# A nanobody against a TadE-like protein

The target was a TadE-like domain-containing protein from Polymorphobacter multimanifer.

Target sequence: MMLFLTGTIQYGFMMFTYNSMLTAARAGARFAALGGANNAAVTTMVQGLLPGWVAPGDIEVTSSVVNGNQVRVNVTIPASASTVLRFGPMPETLRADVVMLQES

Starting nanobody, numbered sequentially along the chain: QVQLQESGGGLVQPGGSLRLSCAASGSISSIDIMGWYRQAPGKQRELVAAIAKNGLTFYADSVKGRFTISRDNAKNTVYLQMNSLKPEDTAVYYCTAFSETTGINYWGQGTQVTVSS

The predicted pose of the binder on its target:
């Protein structure tokens, strides 16, 4: 009973964290698509939107222009950073990846 | 729709100070990030400062230590305190806001800041 409850709580933290990563990547991509926002700006915005249990030092953010007219934002964390409980197997990393058309 | 209204721009001498305000109104949901872009004539638009809902701030290297961004969540208003202004800070300053709920960035009309003797 307690082991299954602990695993459910771990999964809940990981899913919430992953959804937050998608939201943060979309926000970062919107700002980057407006122009004038560099990788440091996007990183700060992403860090500002992730849950408090994700340490800022665990958050890897990249922002780049692809295909000449698209902005790609990738947010990667170790999966262990997505939860306060570590029960059972988990992937090595969680990754959110968003592409948006660049405004001129 | 969300409307952003900037105020506080104007003409100021080098070394002077200005405080920009941007109030959000309309059919607003939770606004997640607010910030300021600027654009000088003939230059590309630059993100100057931003503040996330958890209070984390970003500043462009050119304004670090001179500008301070703050947010009043009760009024849905963001402020940009600009100190030690230089002629290079002359630009139209645009307020922007991002809403996670809509996925849209909203823009103000811009306010002119001119730093000249």

All structures and effects on binding described here were computed, and none was measured.

1. The first candidate combined A52M and N54T in CDR2 with T96I in CDR3. A52 and N54 lay against target G48, N54 hydrogen-bonding to its backbone, while T96 touched target F31. The candidate outperformed the start in silico, and all three changes were kept. M52 reached along the target helix to T44 and M45 as well as G48, and I96 met F31 with a fully nonpolar side chain. That added hydrophobic contact probably outweighed the loosened hold of T54 on G48 and a lost hydrogen bond from binder E100 to target T23.

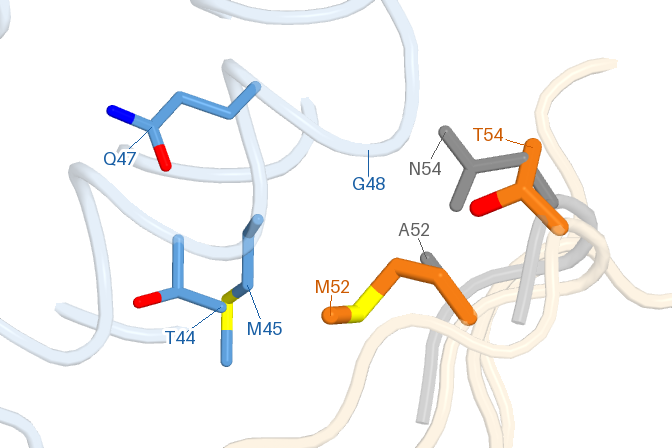
A52M and N54T beside target T44, M45, Q47 and G48, with old side chains gray, new ones orange and target residues blue. Only one of the repeated predictions is pictured each time, with dashes for its possible hydrogen bonds; some don't hold up in repeat predictions, and the text doesn't count them.

2. D32I in CDR1, A50T and N105Y altered three marginal contacts: D32 grazed target L49, A50 grazed M45, and N105 brushed R30, F31 and L34. By the model, this candidate was less likely to bind than the best design so far. I32 did settle on target L49, T50 on F31, and Y105 on R30, F31 and L34. However, binder M52, L56 and E100 lost touch with target T44, Q47 and T23, respectively, so the added bulk may have disturbed the fit elsewhere.

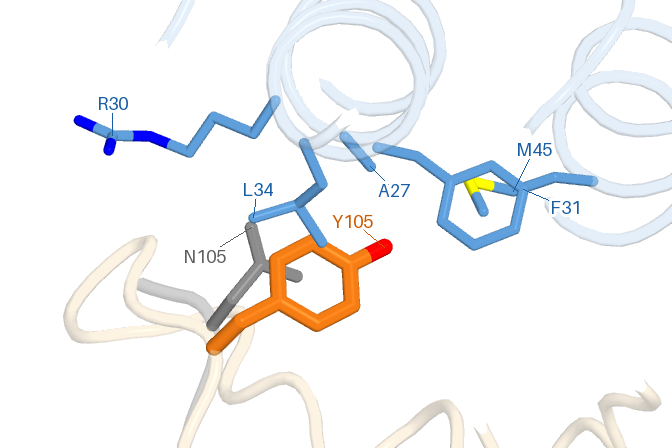
N105Y with target R30, F31 and L34.

3. Next came M52F, L56Q and I104Q. M52 covered target T44, M45 and G48, L56 lay on T44, Q47 and G48, and I104 only skimmed R30. The candidate underperformed badly in silico. No reliable complex emerged, so there were no new contacts to inspect. A rigid ring may fit the helix less well than flexible methionine, though either glutamine could also have been responsible.

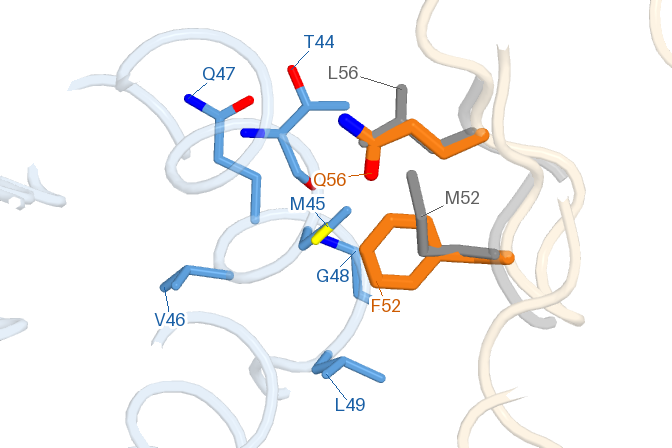
M52F and L56Q laid onto the earlier design's pose, beside target T44, M45, Q47 and G48.

4. L56K, I96L and F98L changed the leucine on target T44, Q47 and G48, the isoleucine on F31, and the CDR3 ring on A27, R30 and F31. The model rated binding less likely. Both new leucines kept their partners, and K56 hydrogen-bonded to target Q47. Binder R45 even gained a salt bridge to target E103, and S99 a backbone hydrogen bond to target R30, although binder Y37 left target G36. The contacts did not readily explain the decline, but leucine may replace a flat ring poorly.

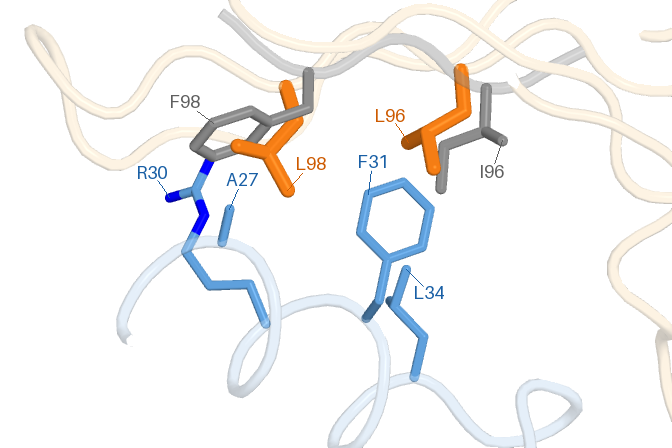
F98L and I96L near target A27, R30, F31 and L34.

5. This candidate carried F58L, F98H and E100N. F58 in CDR2 rested on target A40, A41 and T44, F98 on A27, R30 and F31, and E100 on T23. It was far less likely to bind, by the model, which could not place it with confidence. Giving up two phenyl rings at once plausibly removed too much nonpolar surface, though losing the charge of E100 could have contributed.

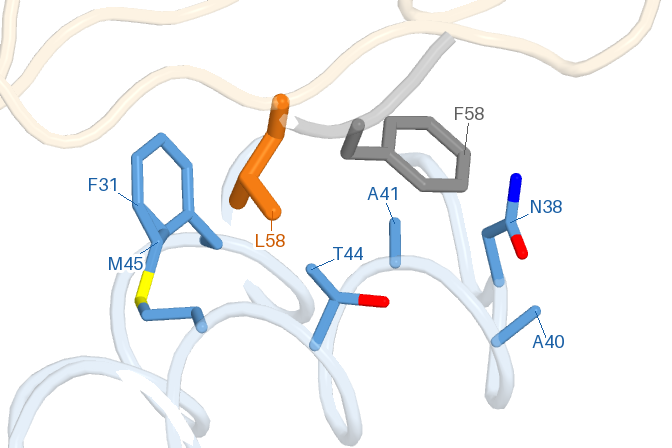
F58L near target A40, A41 and T44.

6. F58W and F98Y changed the same two rings, one on target A40, A41 and T44, the other on A27, R30 and F31. In silico the pair outperformed the best design so far, and both were carried forward. Each new ring kept the same partners. The small target alanines presumably left room for a broad tryptophan, while tyrosine offered a polar tip in the neighborhood of target R30. Neither change was tested alone.

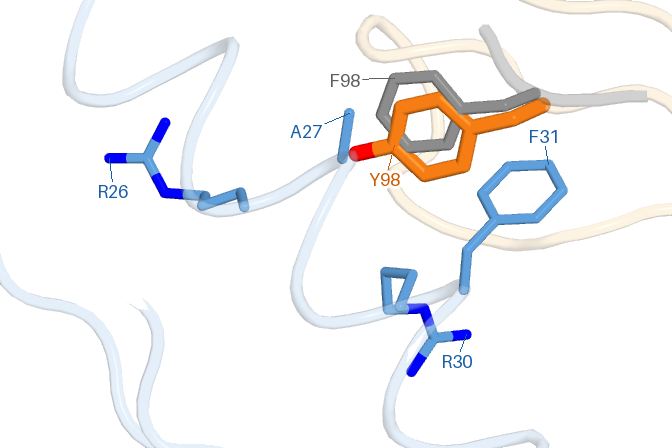
F98Y with target R26, A27, R30 and F31.

7. I33Y, L56Y and Y98D followed. I33 in CDR1 sat among target F31, M45 and L49, L56 lay on T44, Q47 and G48, and Y98 covered A27, R30 and F31. Binding became much less likely, by the model, and no dependable pose was found. Tyrosine may have crowded the hydrophobic site around position 33. Aspartate, although opposite in charge to target R30, could hardly have replaced a ring against A27 and F31.

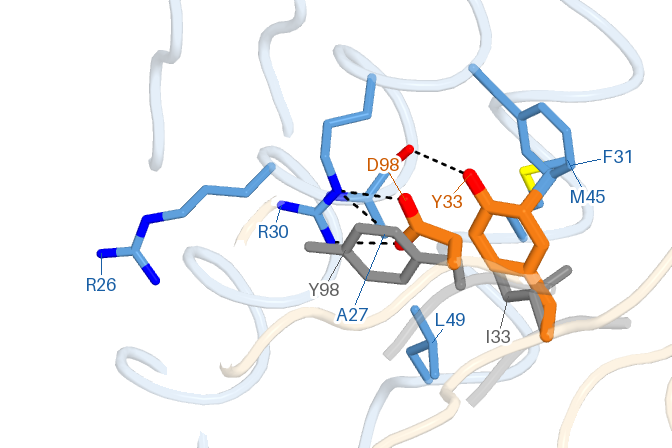
I33Y and Y98D near target A27, R30, F31, M45 and L49.

8. With I33L, W58G and I104Q, the changes fell on the contact with target F31, M45 and L49, the ring over A40, A41 and T44, and a light touch on R30. This candidate underperformed by a wide margin in silico and had no credible docking position. Removing the whole tryptophan side chain was the most obvious suspect, since glycine offers little packing surface and loosens the backbone.

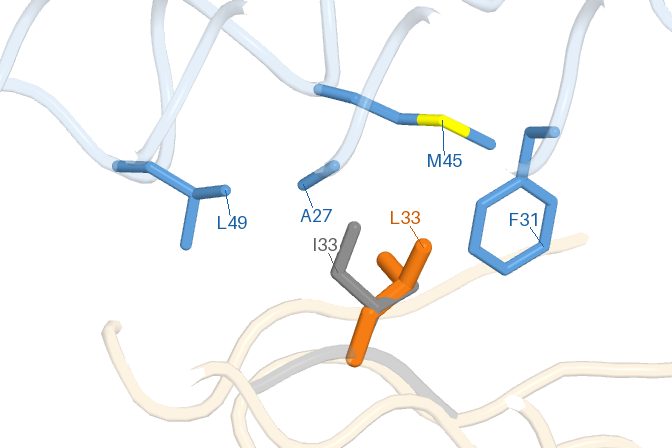
I33L laid onto the earlier design's pose, with target A27, F31, M45 and L49.

9. The next set was T54L, I96L and G103S. In the best design so far, T54 now hydrogen-bonded to the backbone of target G48, I96 touched F31, and the backbone of G103 bonded to target R30. The model judged the candidate far less likely to bind and left its position uncertain. Leucine has no side-chain donor to offer target G48, and serine may have restricted a loop shape that glycine allowed.

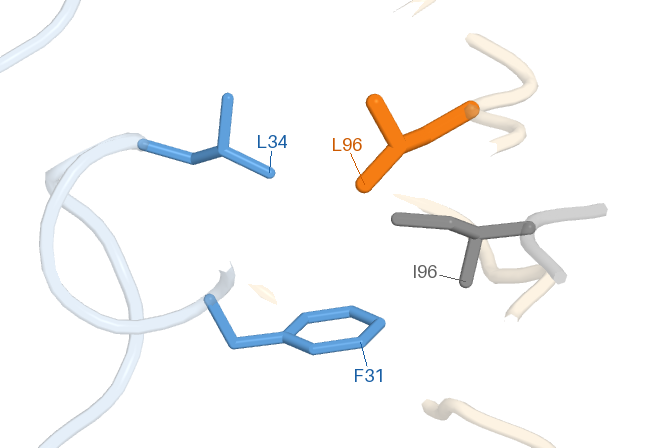
I96L beside target F31 and L34.

10. K53S, T54N and L56V all lay in CDR2, where K53 leaned on target L49, T54 bonded to G48, and L56 spanned T44, Q47 and G48. The combination underperformed in silico. N54 preserved the hydrogen bond, but S53 made no lasting contact and V56 reached only target G48. Shortening two side chains together probably left too little of the helix covered.

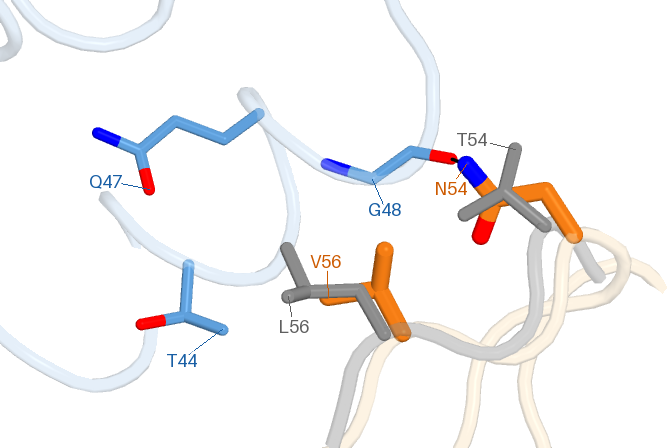
L56V and T54N with target T44, Q47 and G48.

11. M52Y, T54Q and E100Q were tried together. By this stage M52 touched target T44, M45, G48 and L49, T54 bonded to G48, and E100 touched T23 and formed a salt bridge with R26. By the model, the candidate was much less likely to bind, and its pose was unresolved. As in candidate 3, a ring at position 52 may have been too bulky so close to the helix, though the two glutamines prevented a firm assignment.

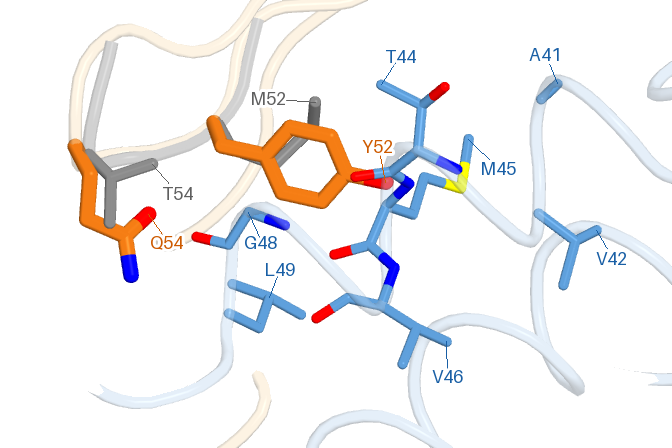
M52Y and T54Q laid onto the earlier design's pose, beside target T44, M45, G48 and L49.

12. I33V and L56V each removed one carbon, from side chains touching target F31, M45 and L49, and T44, Q47 and G48, respectively. The candidate performed about as well in silico as the best design so far and was not adopted. V33 retained target F31 and L49 but lost M45, and V56 retained only G48. Modest trimming seemed tolerable here, which shifted suspicion in candidate 10 toward K53S or T54N.

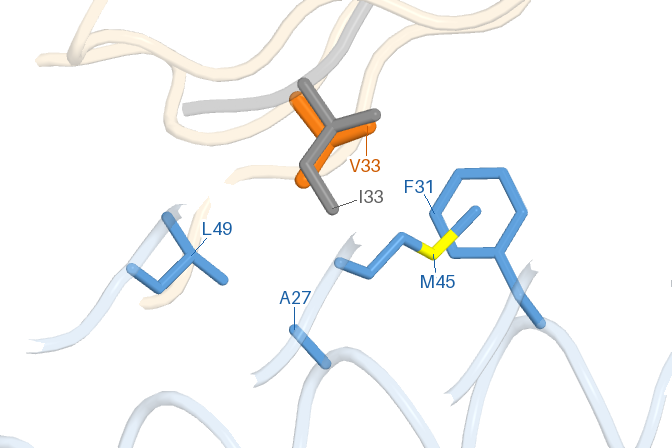
I33V with target A27, F31, M45 and L49.

13. T54I and T57R replaced the threonine bonded to target G48 and another that just brushed T44. The result underperformed severely in silico. The nanobody took up a different pose, in which neither I54 nor R57 held a steady contact. Isoleucine keeps threonine's branching but lacks its hydroxyl, so losing that anchor was a plausible cause, as was introducing a long, charged arginine.

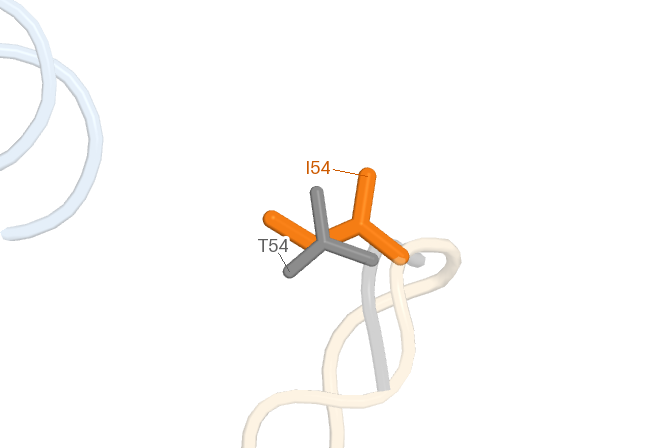
T54I, with the old binder laid onto the new pose and no target residue close enough to draw.

14. I33R, L56Y and G103D involved the contact with target F31, M45 and L49, the leucine along T44, Q47 and G48, and the backbone bond to R30. The model made binding far less likely and produced no trustworthy complex. Arginine at position 33 would have brought a charge into a hydrophobic cluster, a likely penalty, although the other changes were not isolated.

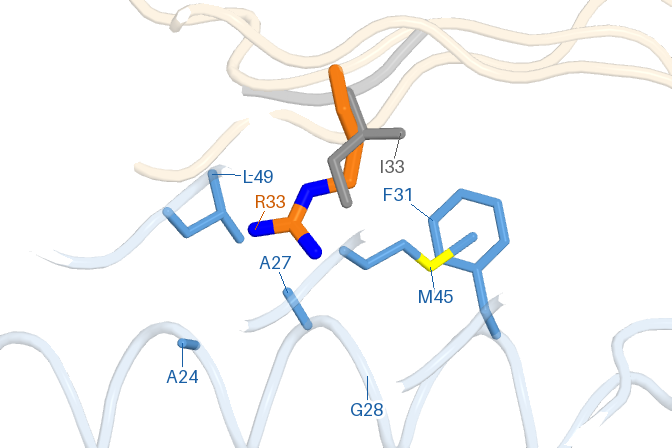
I33R laid onto the earlier design's pose, near target F31, M45 and L49.

15. Another candidate joined T54S, I96F and I104V, at residues that bonded to target G48, rested on F31 and grazed R30, respectively. In silico it underperformed heavily, without a well-defined pose. Serine kept a hydroxyl and valine was a small step from isoleucine, so crowding between the new ring and target F31 seemed the likeliest explanation.

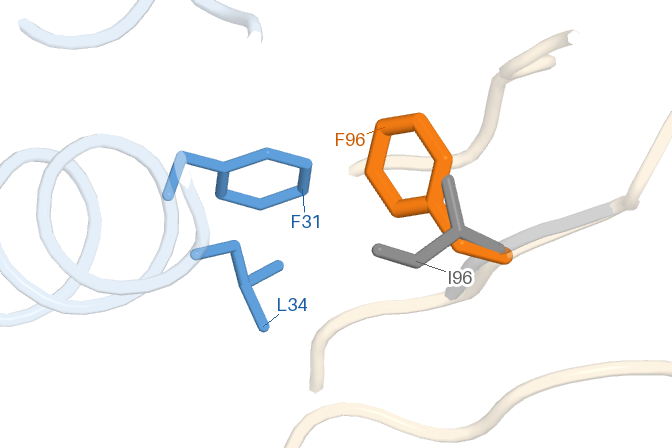
I96F laid onto the earlier design's pose, beside target F31 and L34.

16. I33L, W58Y and Y98E addressed three packing sites: target F31, M45 and L49; A40, A41 and T44; and A27, R30 and F31. This candidate was far less likely to bind, by the model, and could not be docked convincingly. It echoed candidate 7, suggesting that an acid at position 98 could not substitute for the ring. I33L had also appeared in candidate 8, however, and remained a suspect.

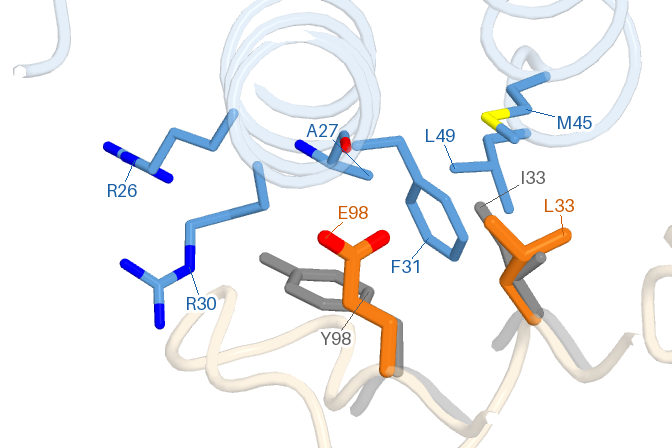
I33L and Y98E laid onto the earlier design's pose, near target A27, R30, F31, M45 and L49.

17. D32N, L56V and N105S came next. D32 grazed target L49, L56 lay on T44, Q47 and G48, and N105 brushed R30, F31 and L34. The candidate outperformed the best design so far in silico and replaced it. N32 packed against target L49, V56 touched only G48, and S105 lightly met R30 and L34. Binder E100 lost its salt bridge to target R26, and G103 its bond to R30, so neither appeared essential. Removing a charge beside a leucine may have helped, but the contacts did not fully account for the gain.

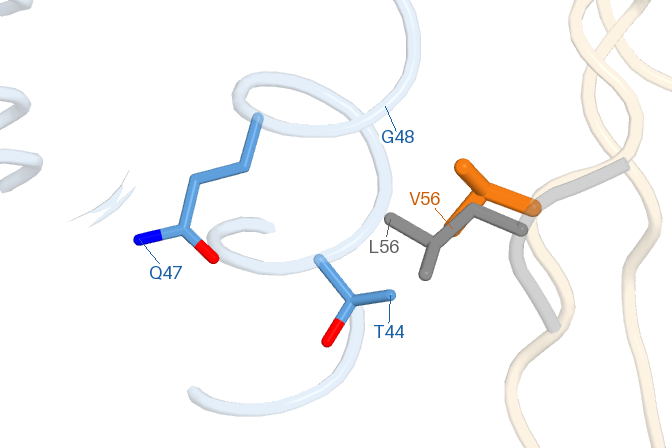
L56V with target T44, Q47 and G48.

18. V56A and S105G shortened the valine on target G48 and the serine lightly touching R30 and L34. Binding was less likely, by the model, and neither change was kept. A56 scarcely reached target G48, G105 had no stable contact, and binder Y37 traded packing on target G36 for L34. The trimming had probably removed useful surface at the edges of the interface.

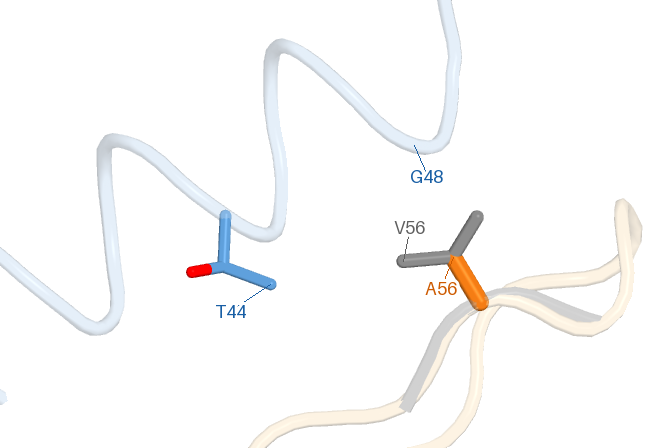
V56A beside target T44 and G48.

The best design overall was candidate 17, carrying D32N, A52M, N54T, L56V, F58W, T96I, F98Y and N105S. It far outperformed the start in silico, with a confidently predicted interface.

Final sequence: QVQLQESGGGLVQPGGSLRLSCAASGSISSINIMGWYRQAPGKQRELVAAIMKTGVTWYADSVKGRFTISRDNAKNTVYLQMNSLKPEDTAVYYCIAYSETTGISYWGQGTQVTVSS

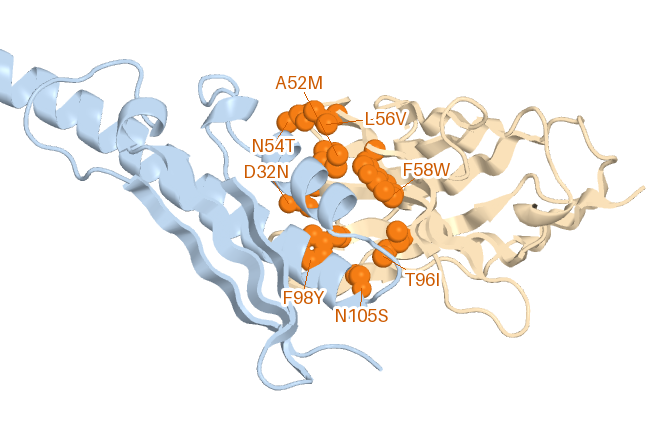
The final complex, with the target pale blue, the binder pale orange and side chains that differ from the start as orange spheres.

The predictions favored a binder that covered the hydrophobic faces of two target helices. Target F31, M45 and L49 suited compact aliphatic residues, with isoleucine or valine at binder position 33, isoleucine at 96, and flexible methionine at 52 reaching across to target T44 and G48. Aromatic rings were preferred on either side, tryptophan at 58 over target A41 and T44, and tyrosine at 98 over A27, R30 and F31. Target G48 suited a small hydrogen-bond donor at 54, with valine or leucine at 56, while binder K53 and neutral N32 bordered target L49. The unchanged framework also contributed: binder Y37, R45 and L47 hydrogen-bonded to the target backbone from L34 to G36, and W107 packed on L34.

Since changes always came in groups, the cautions are inferences. The predictions disfavored rings at binder positions 33, 52 and 96, a charge at 33, acids at 98, loss of the ring at 58 or 98, and purely nonpolar side chains at 54. Extra peripheral contacts or salt bridges were not enough to improve predicted binding when the central packing was altered.